The target was a DUF4232 domain-containing protein from Nocardia.

Target sequence: MRYRILTLTLAAAALAGSTAAFTGAAGANVPWCNTSRIQASVTAGEQLGSNLRTAQITLRNISSETCRTQGYPGVDLAVWGQPGQHAVRNGATGHLIELDPGQSAAATLTYKFGATDWIANELVVTPPDNTRPLRLYWDWRKLGSVTFDQPGAVTISPLRA

Starting minibinder sequence: MLSKKEVKKLIKELLKLLQKMVKNGASDEDLDRAEELIRKASGEKTAESFKEAYDFLKEVANR

This is the structural model for those sequences.
Amino acid sequence: MRYRILTLTLAAAALAGSTAAFTGAAGANVPWCNTSRIQASVTAGEQLGSNLRTAQITLRNISSETCRTQGYPGVDLAVWGQPGQHAVRNGATGHLIELDPGQSAAATLTYKFGATDWIANELVVTPPDNTRPLRLYWDWRKLGSVTFDQPGAVTISPLRA
Amino acid sequence: MLSKKEVKKLIKELLKLLQKMVKNGASDEDLDRAEELIRKASGEKTAESFKEAYDFLKEVANR
Repeated sequence: MRYRILTLTLAAAALAGSTAAFTGAAGANVPWCNTSRIQASVTAGEQLGSNLRTAQITLRNISSETCRTQGYPGVDLAVWGQPGQHAVRNGATGHLIELDPGQSAAATLTYKFGATDWIANELVVTPPDNTRPLRLYWDWRKLGSVTFDQPGAVTISPLRA
Repeated sequence: MLSKKEVKKLIKELLKLLQKMVKNGASDEDLDRAEELIRKASGEKTAESFKEAYDFLKEVANR
């Protein structure tokens, strides 16, 4: 995604209003990426030592308009309609991202895996500042089972372009 | 329809059987069928749907 530095190429004097937009809230009229604009997916990441793994949670703008997003998706791992675990934010700072149609941002889910009494089968993803979630299959055969043994076993990063 | 508490208990039992299927090397086809049956049972919340799931998972897990 090309970052919308709208005033960079619009520094031409004939579009003085556009030049002001480059230096400020060029995204003021760009809608937020709400749930209806977003398709979510999950892919395997890396193993981090003996019992930690990552997965990438990708939010793709499937609408016909550029939308903006910033911060953390809400992420829950759930077990066959039963409560599972809510991912804890990892504390990193999120930045404003503009997604043109078809563009994506991703967050990193970090989770403990191994022998557990529960096999999560759902990943519930809520785009930043939204209340409606997207529900995904958690392919525990590929991504691994998730240990629900303590708070903080699952963490999430902010979205990044 | 079964109560919320009964559903929770039955799902726990089905997941124990699913874990046993995995340990015993169940095929992907059998694991897909098990997941379908558990999902159906958790949605319908009927004794009949849970019995269907239990019978299948138990049979495969004990092969």

All structures and effects on binding described here were predicted by a computer model, and none was measured.

## Aspartate 32 to glutamate

The first mutant changed aspartate 32, on the binder's second helix, to glutamate. The aspartate formed a salt bridge with the target's Arg141. The change was expected to hurt binding, so the starting design remained the template. No reliable complex emerged. Since glutamate keeps the charge and adds a methylene group, the pairing probably depended on side-chain length as well as charge.

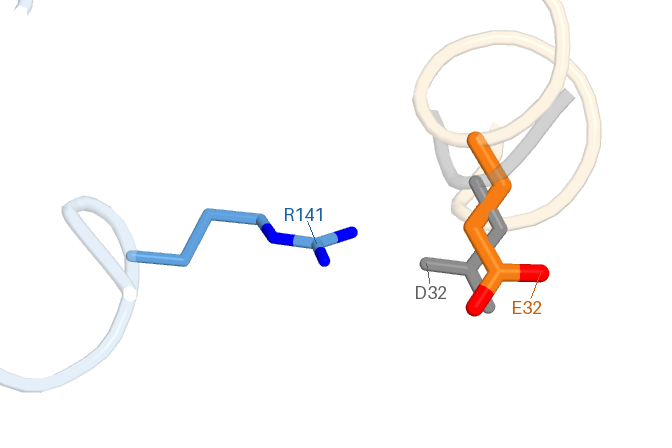
Aspartate 32 to glutamate beside the target's Arg141, with the old side chain gray, the new one orange and the target blue. Dashes in these pictures mark polar contacts in a single prediction; the text goes by what most predictions agree on, which may be fewer bonds.

## Aspartate 28 to tryptophan, leucine 31 to glutamate

Both changes involved neighbors of the target's Arg141: the binder's Asp28 paired with its charge, while Leu31 lay against it. Together they were expected to hurt, and the model could not place the mutant with confidence. Losing a salt bridge or putting a charge in a nonpolar contact could each have been responsible.

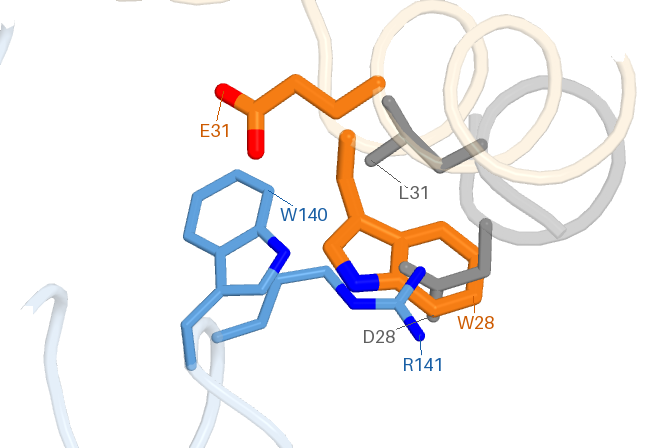
Leucine 31 to glutamate and aspartate 28 to tryptophan, with the target's Trp140 and Arg141.

## Glutamine 19 to isoleucine, aspartate 32 to glutamate

On the binder's first helix, Gln19 hydrogen-bonded to the backbone of the target's Thr116 and Asp117 and touched its Ile119. It became isoleucine, while Asp32, a partner of the target's Arg141, again became glutamate. The prediction was that this would hurt, and the binding mode was unresolved. Glu32 had been unfavorable alone, so little could be inferred about the isoleucine.

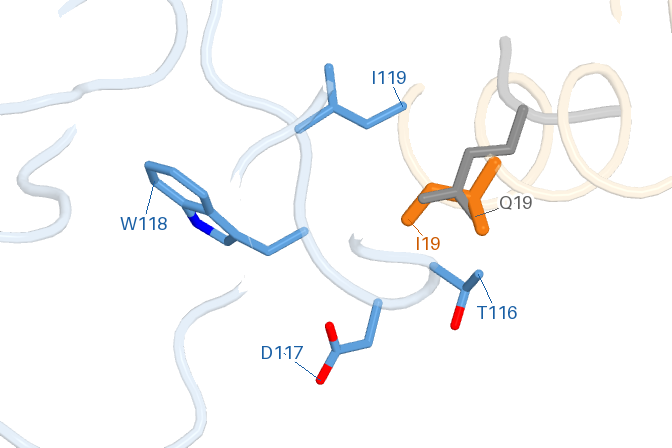
Glutamine 19 to isoleucine, with the target's Thr116, Asp117, Trp118 and Ile119.

## Valine 7 to aspartate, glutamine 19 to tyrosine

The binder's Val7 only grazed the target's Gln82, whereas Gln19 bonded to the target's loop at Thr116 and Asp117. Replacing them with aspartate and tyrosine was expected to hurt. The new contacts were uncertain. A bulky ring may have fitted poorly against the loop, or aspartate, a poor helix former, may have unsettled the first helix.

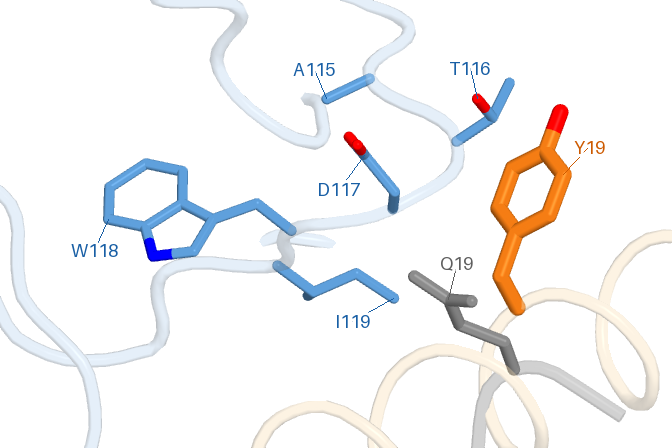
Glutamine 19 to tyrosine, with target residues Ala115 through Ile119.

## Leucine 31 to methionine, glutamate 35 to asparagine

The binder's Leu31 rested on the target's Arg141. Glu35 reached more of the target, lying against Trp80, Tyr137 and Trp140, hydrogen-bonding to Tyr137 and Trp140, and forming a salt bridge with Arg141. The model expected the double change to hurt and found no convincing bound arrangement. Shorter, neutral asparagine probably could not sustain that network, although methionine may have contributed too.

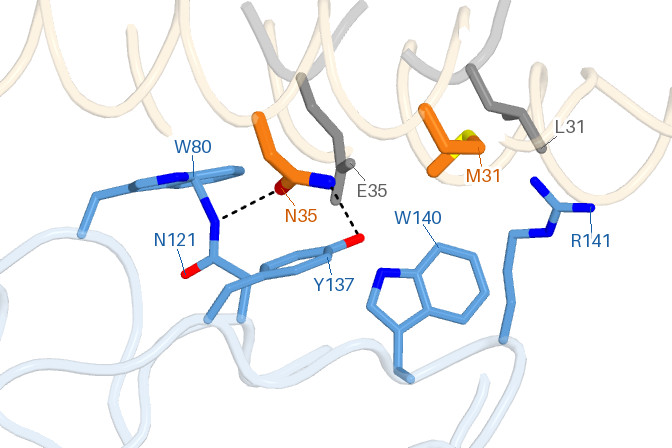
Glutamate 35 to asparagine and leucine 31 to methionine, with the target's Trp80, Tyr137, Trp140 and Arg141.

## Glutamine 19 to valine, isoleucine 38 to methionine

Here valine replaced the binder's Gln19, with its hydrogen bonds to the target's backbone, and methionine replaced Ile38, which leaned on the target's Trp80. This combination was expected to help, and it became the template.

Val19 sat against the target's Asp117 and Ile119, while Met38 made no consistent contact. Elsewhere the binder's Lys8 reached the target's Gln82, Leu15 met its Ile119, and Lys23 formed a salt bridge with its Asp117. A compact valine may have let the first helix settle closer, but neither change was tested alone.

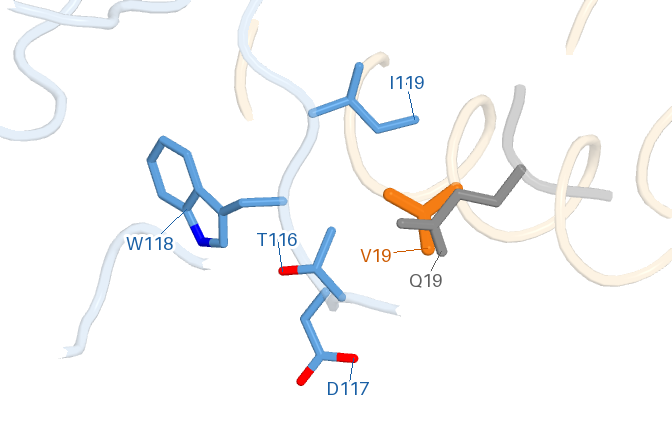
Glutamine 19 to valine, with the target's Thr116, Asp117, Trp118 and Ile119.

## Aspartate 32 to tyrosine

The binder's Asp32, still paired with the target's Arg141, was next changed to tyrosine. This was expected to hurt badly, and no dependable complex was obtained. A large neutral ring cannot preserve a salt bridge. Taken with the glutamate mutant, the result suggested that the position needed a short acidic side chain.

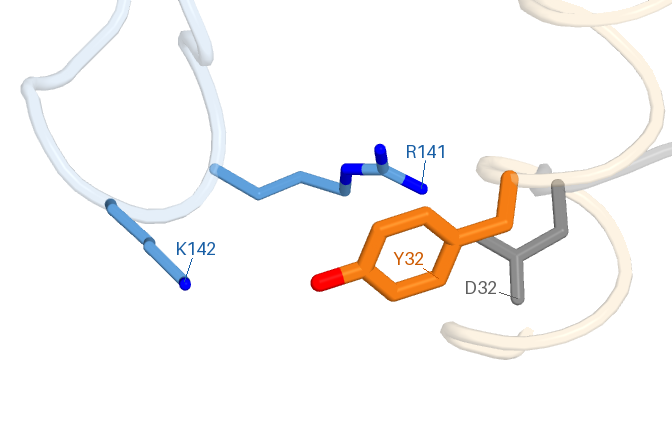
Aspartate 32 to tyrosine, with the target's Arg141 and Lys142.

## Lysine 8 to alanine

Lysine 8, early in the binder's first helix, lay against the target's Gln82. Trimming it to alanine was expected to help greatly, and the change was carried forward. Ala8 hardly reached that glutamine, so the contacts did not explain the gain. Alanine may have steadied the helix or spared the cost of confining a flexible, charged side chain.

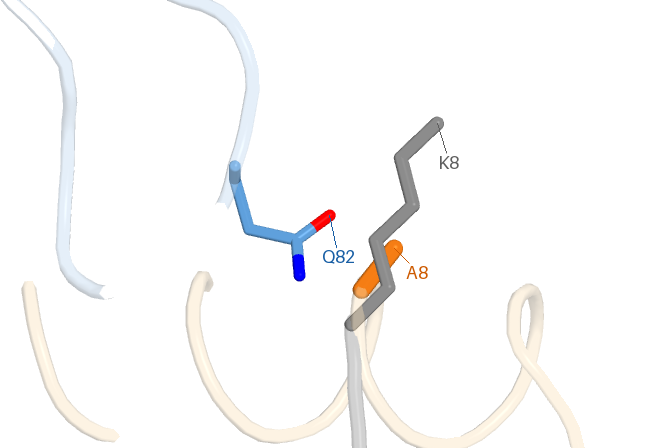
Lysine 8 to alanine, with the target's Gln82.

## Glutamate 35 to aspartate, serine 42 to arginine

This mutant shortened the binder's Glu35, which bonded to the target's Tyr137, Trp140 and Arg141, and enlarged Ser42, which touched the target's Trp80. The pair was expected to hurt severely, leaving the interface undefined. Aspartate may have fallen short of glutamate's partners despite keeping the charge, or arginine may have crowded the target's Trp80.

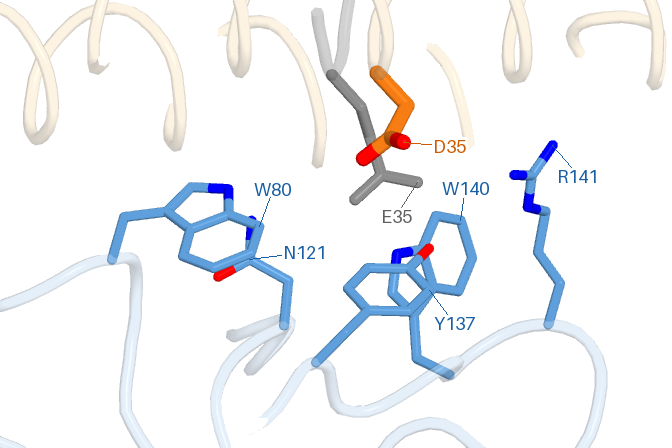
Glutamate 35 to aspartate, with the target's Trp80, Tyr137, Trp140 and Arg141.

## Glutamate 35 to aspartate, serine 42 to asparagine

Aspartate again replaced the binder's Glu35 in its polar network, while Ser42, beside the target's Trp80, became asparagine. These changes, too, were expected to hurt a great deal, with no trustworthy placement of the binder. The shared aspartate was the simplest explanation, though both mutants also lost the small serine.

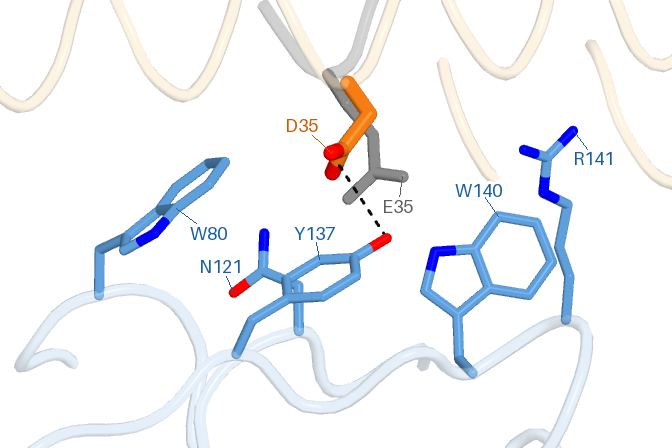
Glutamate 35 to aspartate, with the target's Trp80, Asn121, Tyr137, Trp140 and Arg141.

## Methionine 38 to phenylalanine

In the current template, the binder's Met38 rested on the target's Trp80. Exchanging it for phenylalanine was expected to hurt. The ring contacted the target's Val79 and Trp80, and the binder's Arg39 also settled on that tryptophan, but the binder's Leu18 and Glu35 lost their contact with it. The rigid ring seemed to gain its place at its neighbors' expense.

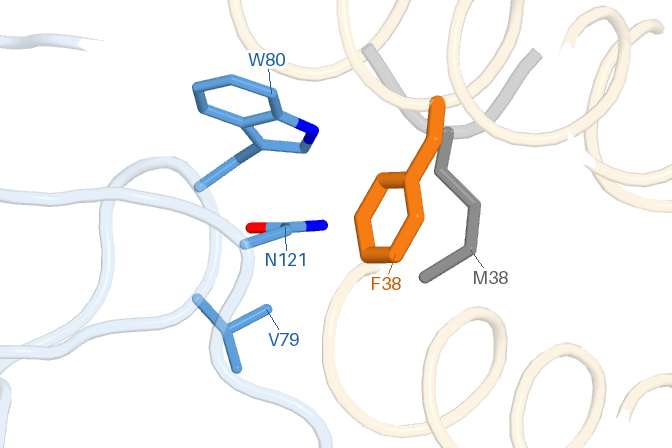
Methionine 38 to phenylalanine, with the target's Val79, Trp80 and Asn121.

## Leucine 15 to tyrosine

Leucine 15, midway along the binder's first helix, nestled against the target's Val79 and Ile119. A tyrosine here was expected to hurt considerably. It kept touching the target's Val79 and hydrogen-bonded to the backbone of Ile119. However, the binder's Ile11 parted from the target's Gln82, and Leu18 from the target's Trp80 and Ile119. The larger side chain probably propped the helix away, costing more than a hydrogen bond could repay.

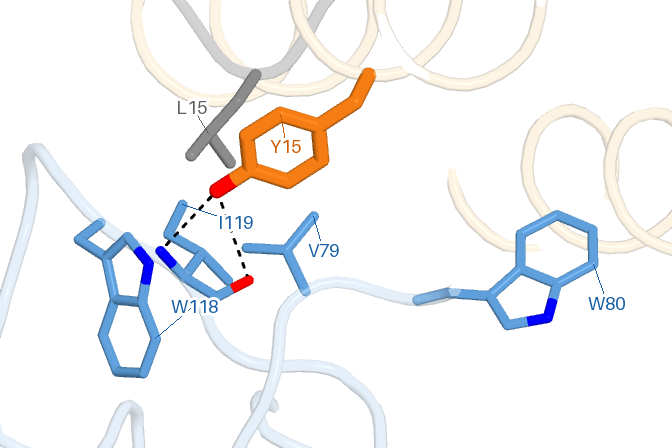
Leucine 15 to tyrosine, with the target's Val79, Trp80, Trp118 and Ile119.

## Arginine 39 to tyrosine

On the binder's second helix, Arg39 only brushed the target's Trp80 and Tyr137. Changing it to tyrosine was expected to make little difference, and the template was kept. Tyr39 did lie against the target's Trp80, but this added contact apparently offered no net benefit.

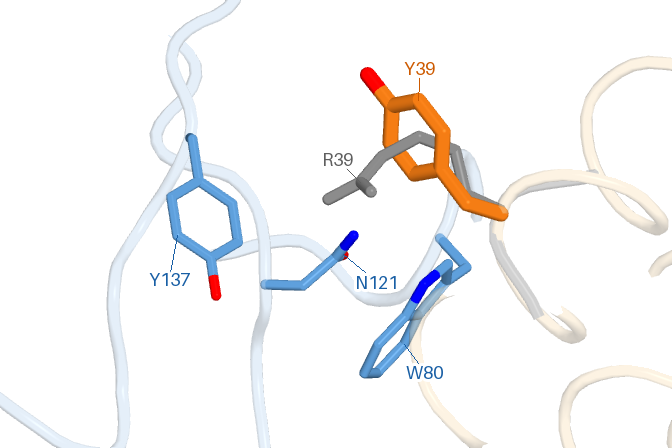
Arginine 39 to tyrosine, with the target's Trp80, Asn121 and Tyr137.

## Leucine 18 to histidine, aspartate 28 to glutamate

The binder's Leu18 touched the target's Trp80 and Ile119, and Asp28 held the target's Arg141 through a salt bridge and a backbone hydrogen bond. Changing both was expected to hurt markedly. His18 retained only the Ile119 contact, Glu28 scarcely met the arginine, and the binder's Leu15 came off the target's Ile119. Both the hydrophobic patch and the charge pairing looked disrupted, so neither change could be singled out.

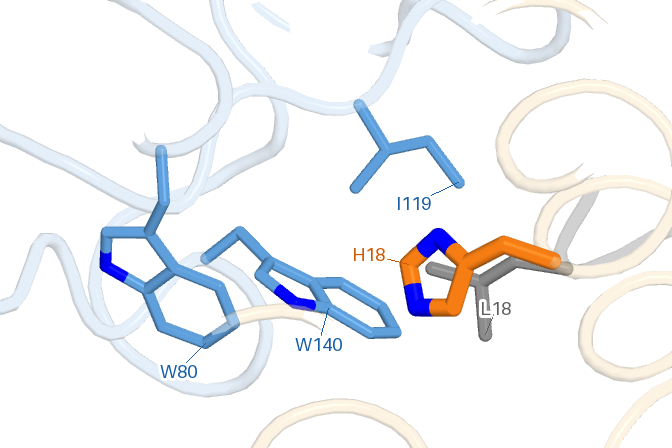
Leucine 18 to histidine, with the target's Trp80, Ile119 and Trp140.

## Methionine 38 to tyrosine

Tyrosine next took the place of the binder's Met38 against the target's Trp80. The model expected it to hurt substantially and could not settle on a complex. As with phenylalanine, a rigid ring probably fitted less well than a pliable chain, and the hydroxyl may have added to the difficulty.

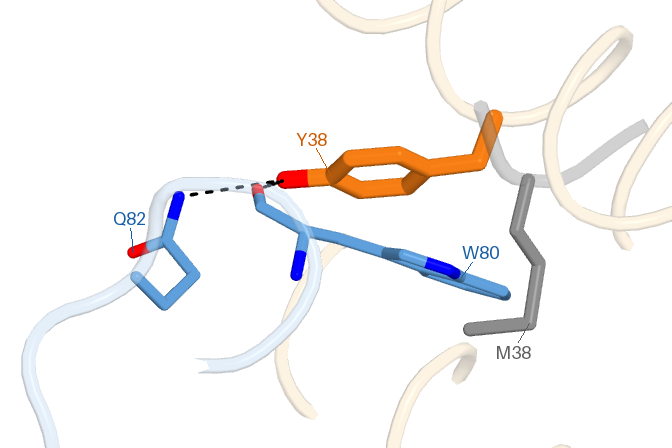
Methionine 38 to tyrosine, with the target's Trp80 and Gln82.

## Isoleucine 11 to phenylalanine, aspartate 32 to glutamate

The binder's Ile11 contacted the target's Trp80 and Gln82, while Asp32 paired with the target's Arg141. Enlarging both was expected to hurt greatly, and the resulting contacts could not be read reliably. Glu32 was already a likely liability, and whether phenylalanine added crowding remained open.

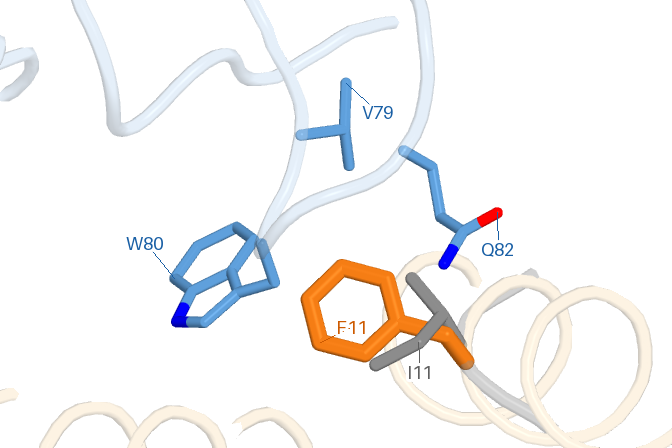
Isoleucine 11 to phenylalanine, overlaid on the template's pose, with the target's Val79, Trp80 and Gln82.

## Methionine 38 to arginine

This change put a long, charged side chain where the binder's Met38 met the target's Trp80. It was expected to hurt badly, with no credible bound structure. Flexibility alone was apparently insufficient: alongside the aromatic mutants, this pointed to a preference for a nonpolar side chain without a ring.

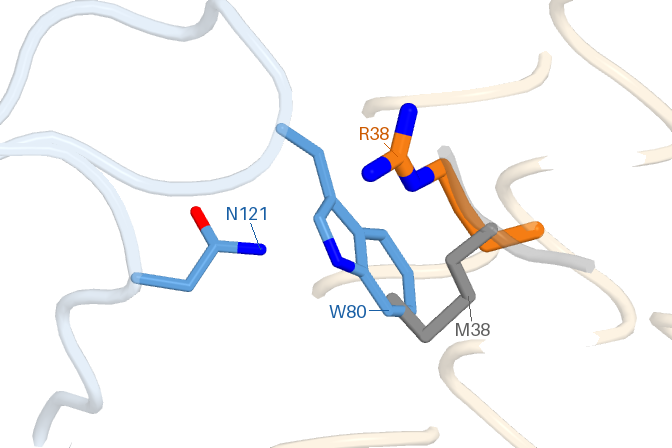
Methionine 38 to arginine, with the target's Trp80 and Asn121.

## Lysine 23 to arginine, arginine 39 to aspartate

The binder's Lys23 formed a salt bridge with the target's Asp117, and Arg39 made only glancing contact with the target's Trp80 and Tyr137. Changing them to arginine and aspartate was expected to help a great deal, and both entered the template.

Arg23 traded the salt bridge for a hydrogen bond to the backbone of the target's Thr116. Asp39 hydrogen-bonded to the target's Trp80, presumably at the indole NH. That directional bond may have supplied what tyrosine's simple contact had not, although the benefit could have come from either position.

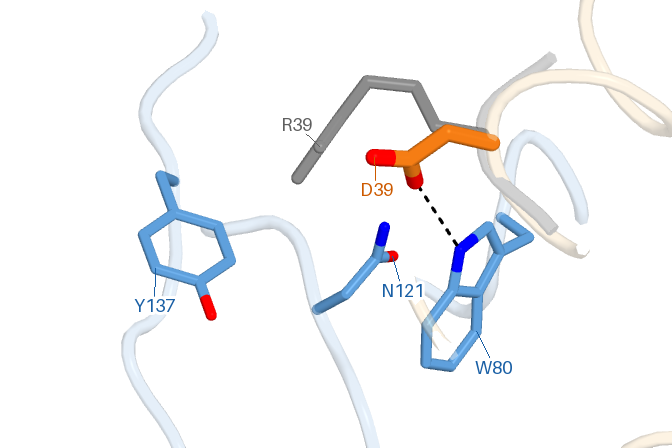
Arginine 39 to aspartate, with the target's Trp80, Asn121 and Tyr137.

## Isoleucine 11 to glutamine, arginine 23 to glutamine

Glutamine replaced both the binder's Ile11, which lay on the target's Trp80 and Gln82, and Arg23, which bonded to the target's Thr116. This was expected to hurt severely, so neither change was kept. Gln11 hydrogen-bonded to the target's Gln82 but left its Trp80, and Gln23 only skimmed the threonine. The binder's Leu15 and Glu35 also lost contact with the target's Val79 and Trp80, respectively. The new polar bond probably could not offset this wider loosening.

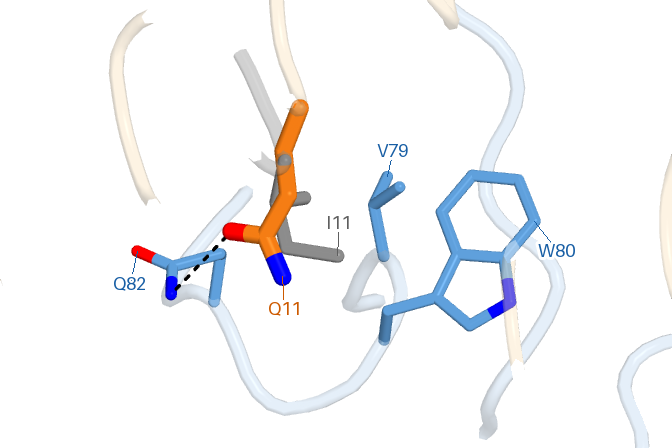
Isoleucine 11 to glutamine, with the target's Val79, Trp80 and Gln82.

## What the predictions favored

The best design carried lysine 8 to alanine, glutamine 19 to valine, lysine 23 to arginine, isoleucine 38 to methionine and arginine 39 to aspartate. It was predicted to bind far better than the start, with a confidently modelled interface.

Final sequence: MLSKKEVAKLIKELLKLLVKMVRNGASDEDLDRAEELMDKASGEKTAESFKEAYDFLKEVANR

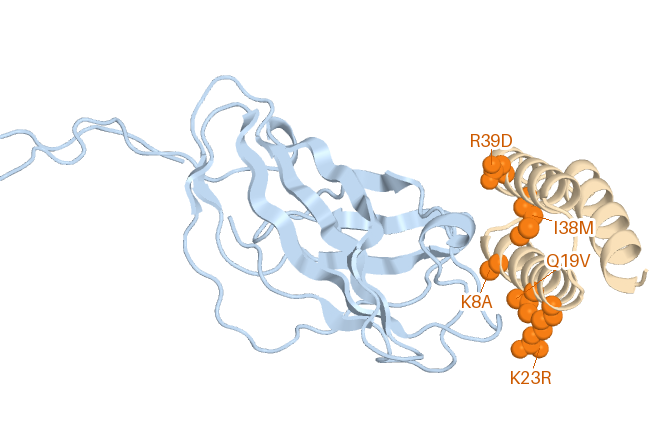
The final complex, with the target pale blue, the binder pale orange and side chains that differ from the start as orange spheres.

On the binder's first helix, the predictions favored aliphatic side chains. Ile11, Leu15 and Leu18 covered the target's hydrophobic Val79, Trp80 and Ile119, and Val19 and Val22 extended the contact to its Thr116 and Trp140. Alanine was preferred to lysine at position 8, and Arg23 offered a hydrogen bond to the target's loop backbone.

On the second helix, they favored acids of particular lengths: aspartates at 28 and 32 for the target's Arg141, and glutamate at 35 to reach that arginine along with the target's Tyr137 and Trp140. Around the target's Trp80, the best binder placed a flexible, nonpolar Met38, a hydrogen-bond acceptor in Asp39 and a small Ser42. The support for Val19, Arg23 and Asp39 came only from paired changes.

The predictions disfavored tyrosine at binder position 15, a longer or aromatic residue at 32, and rings or a positive charge at 38. Paired changes also argued, less directly, against polar residues at 11 and 18, replacing Asp28, or shortening Glu35. A new contact was generally not expected to help when it displaced the packing around it.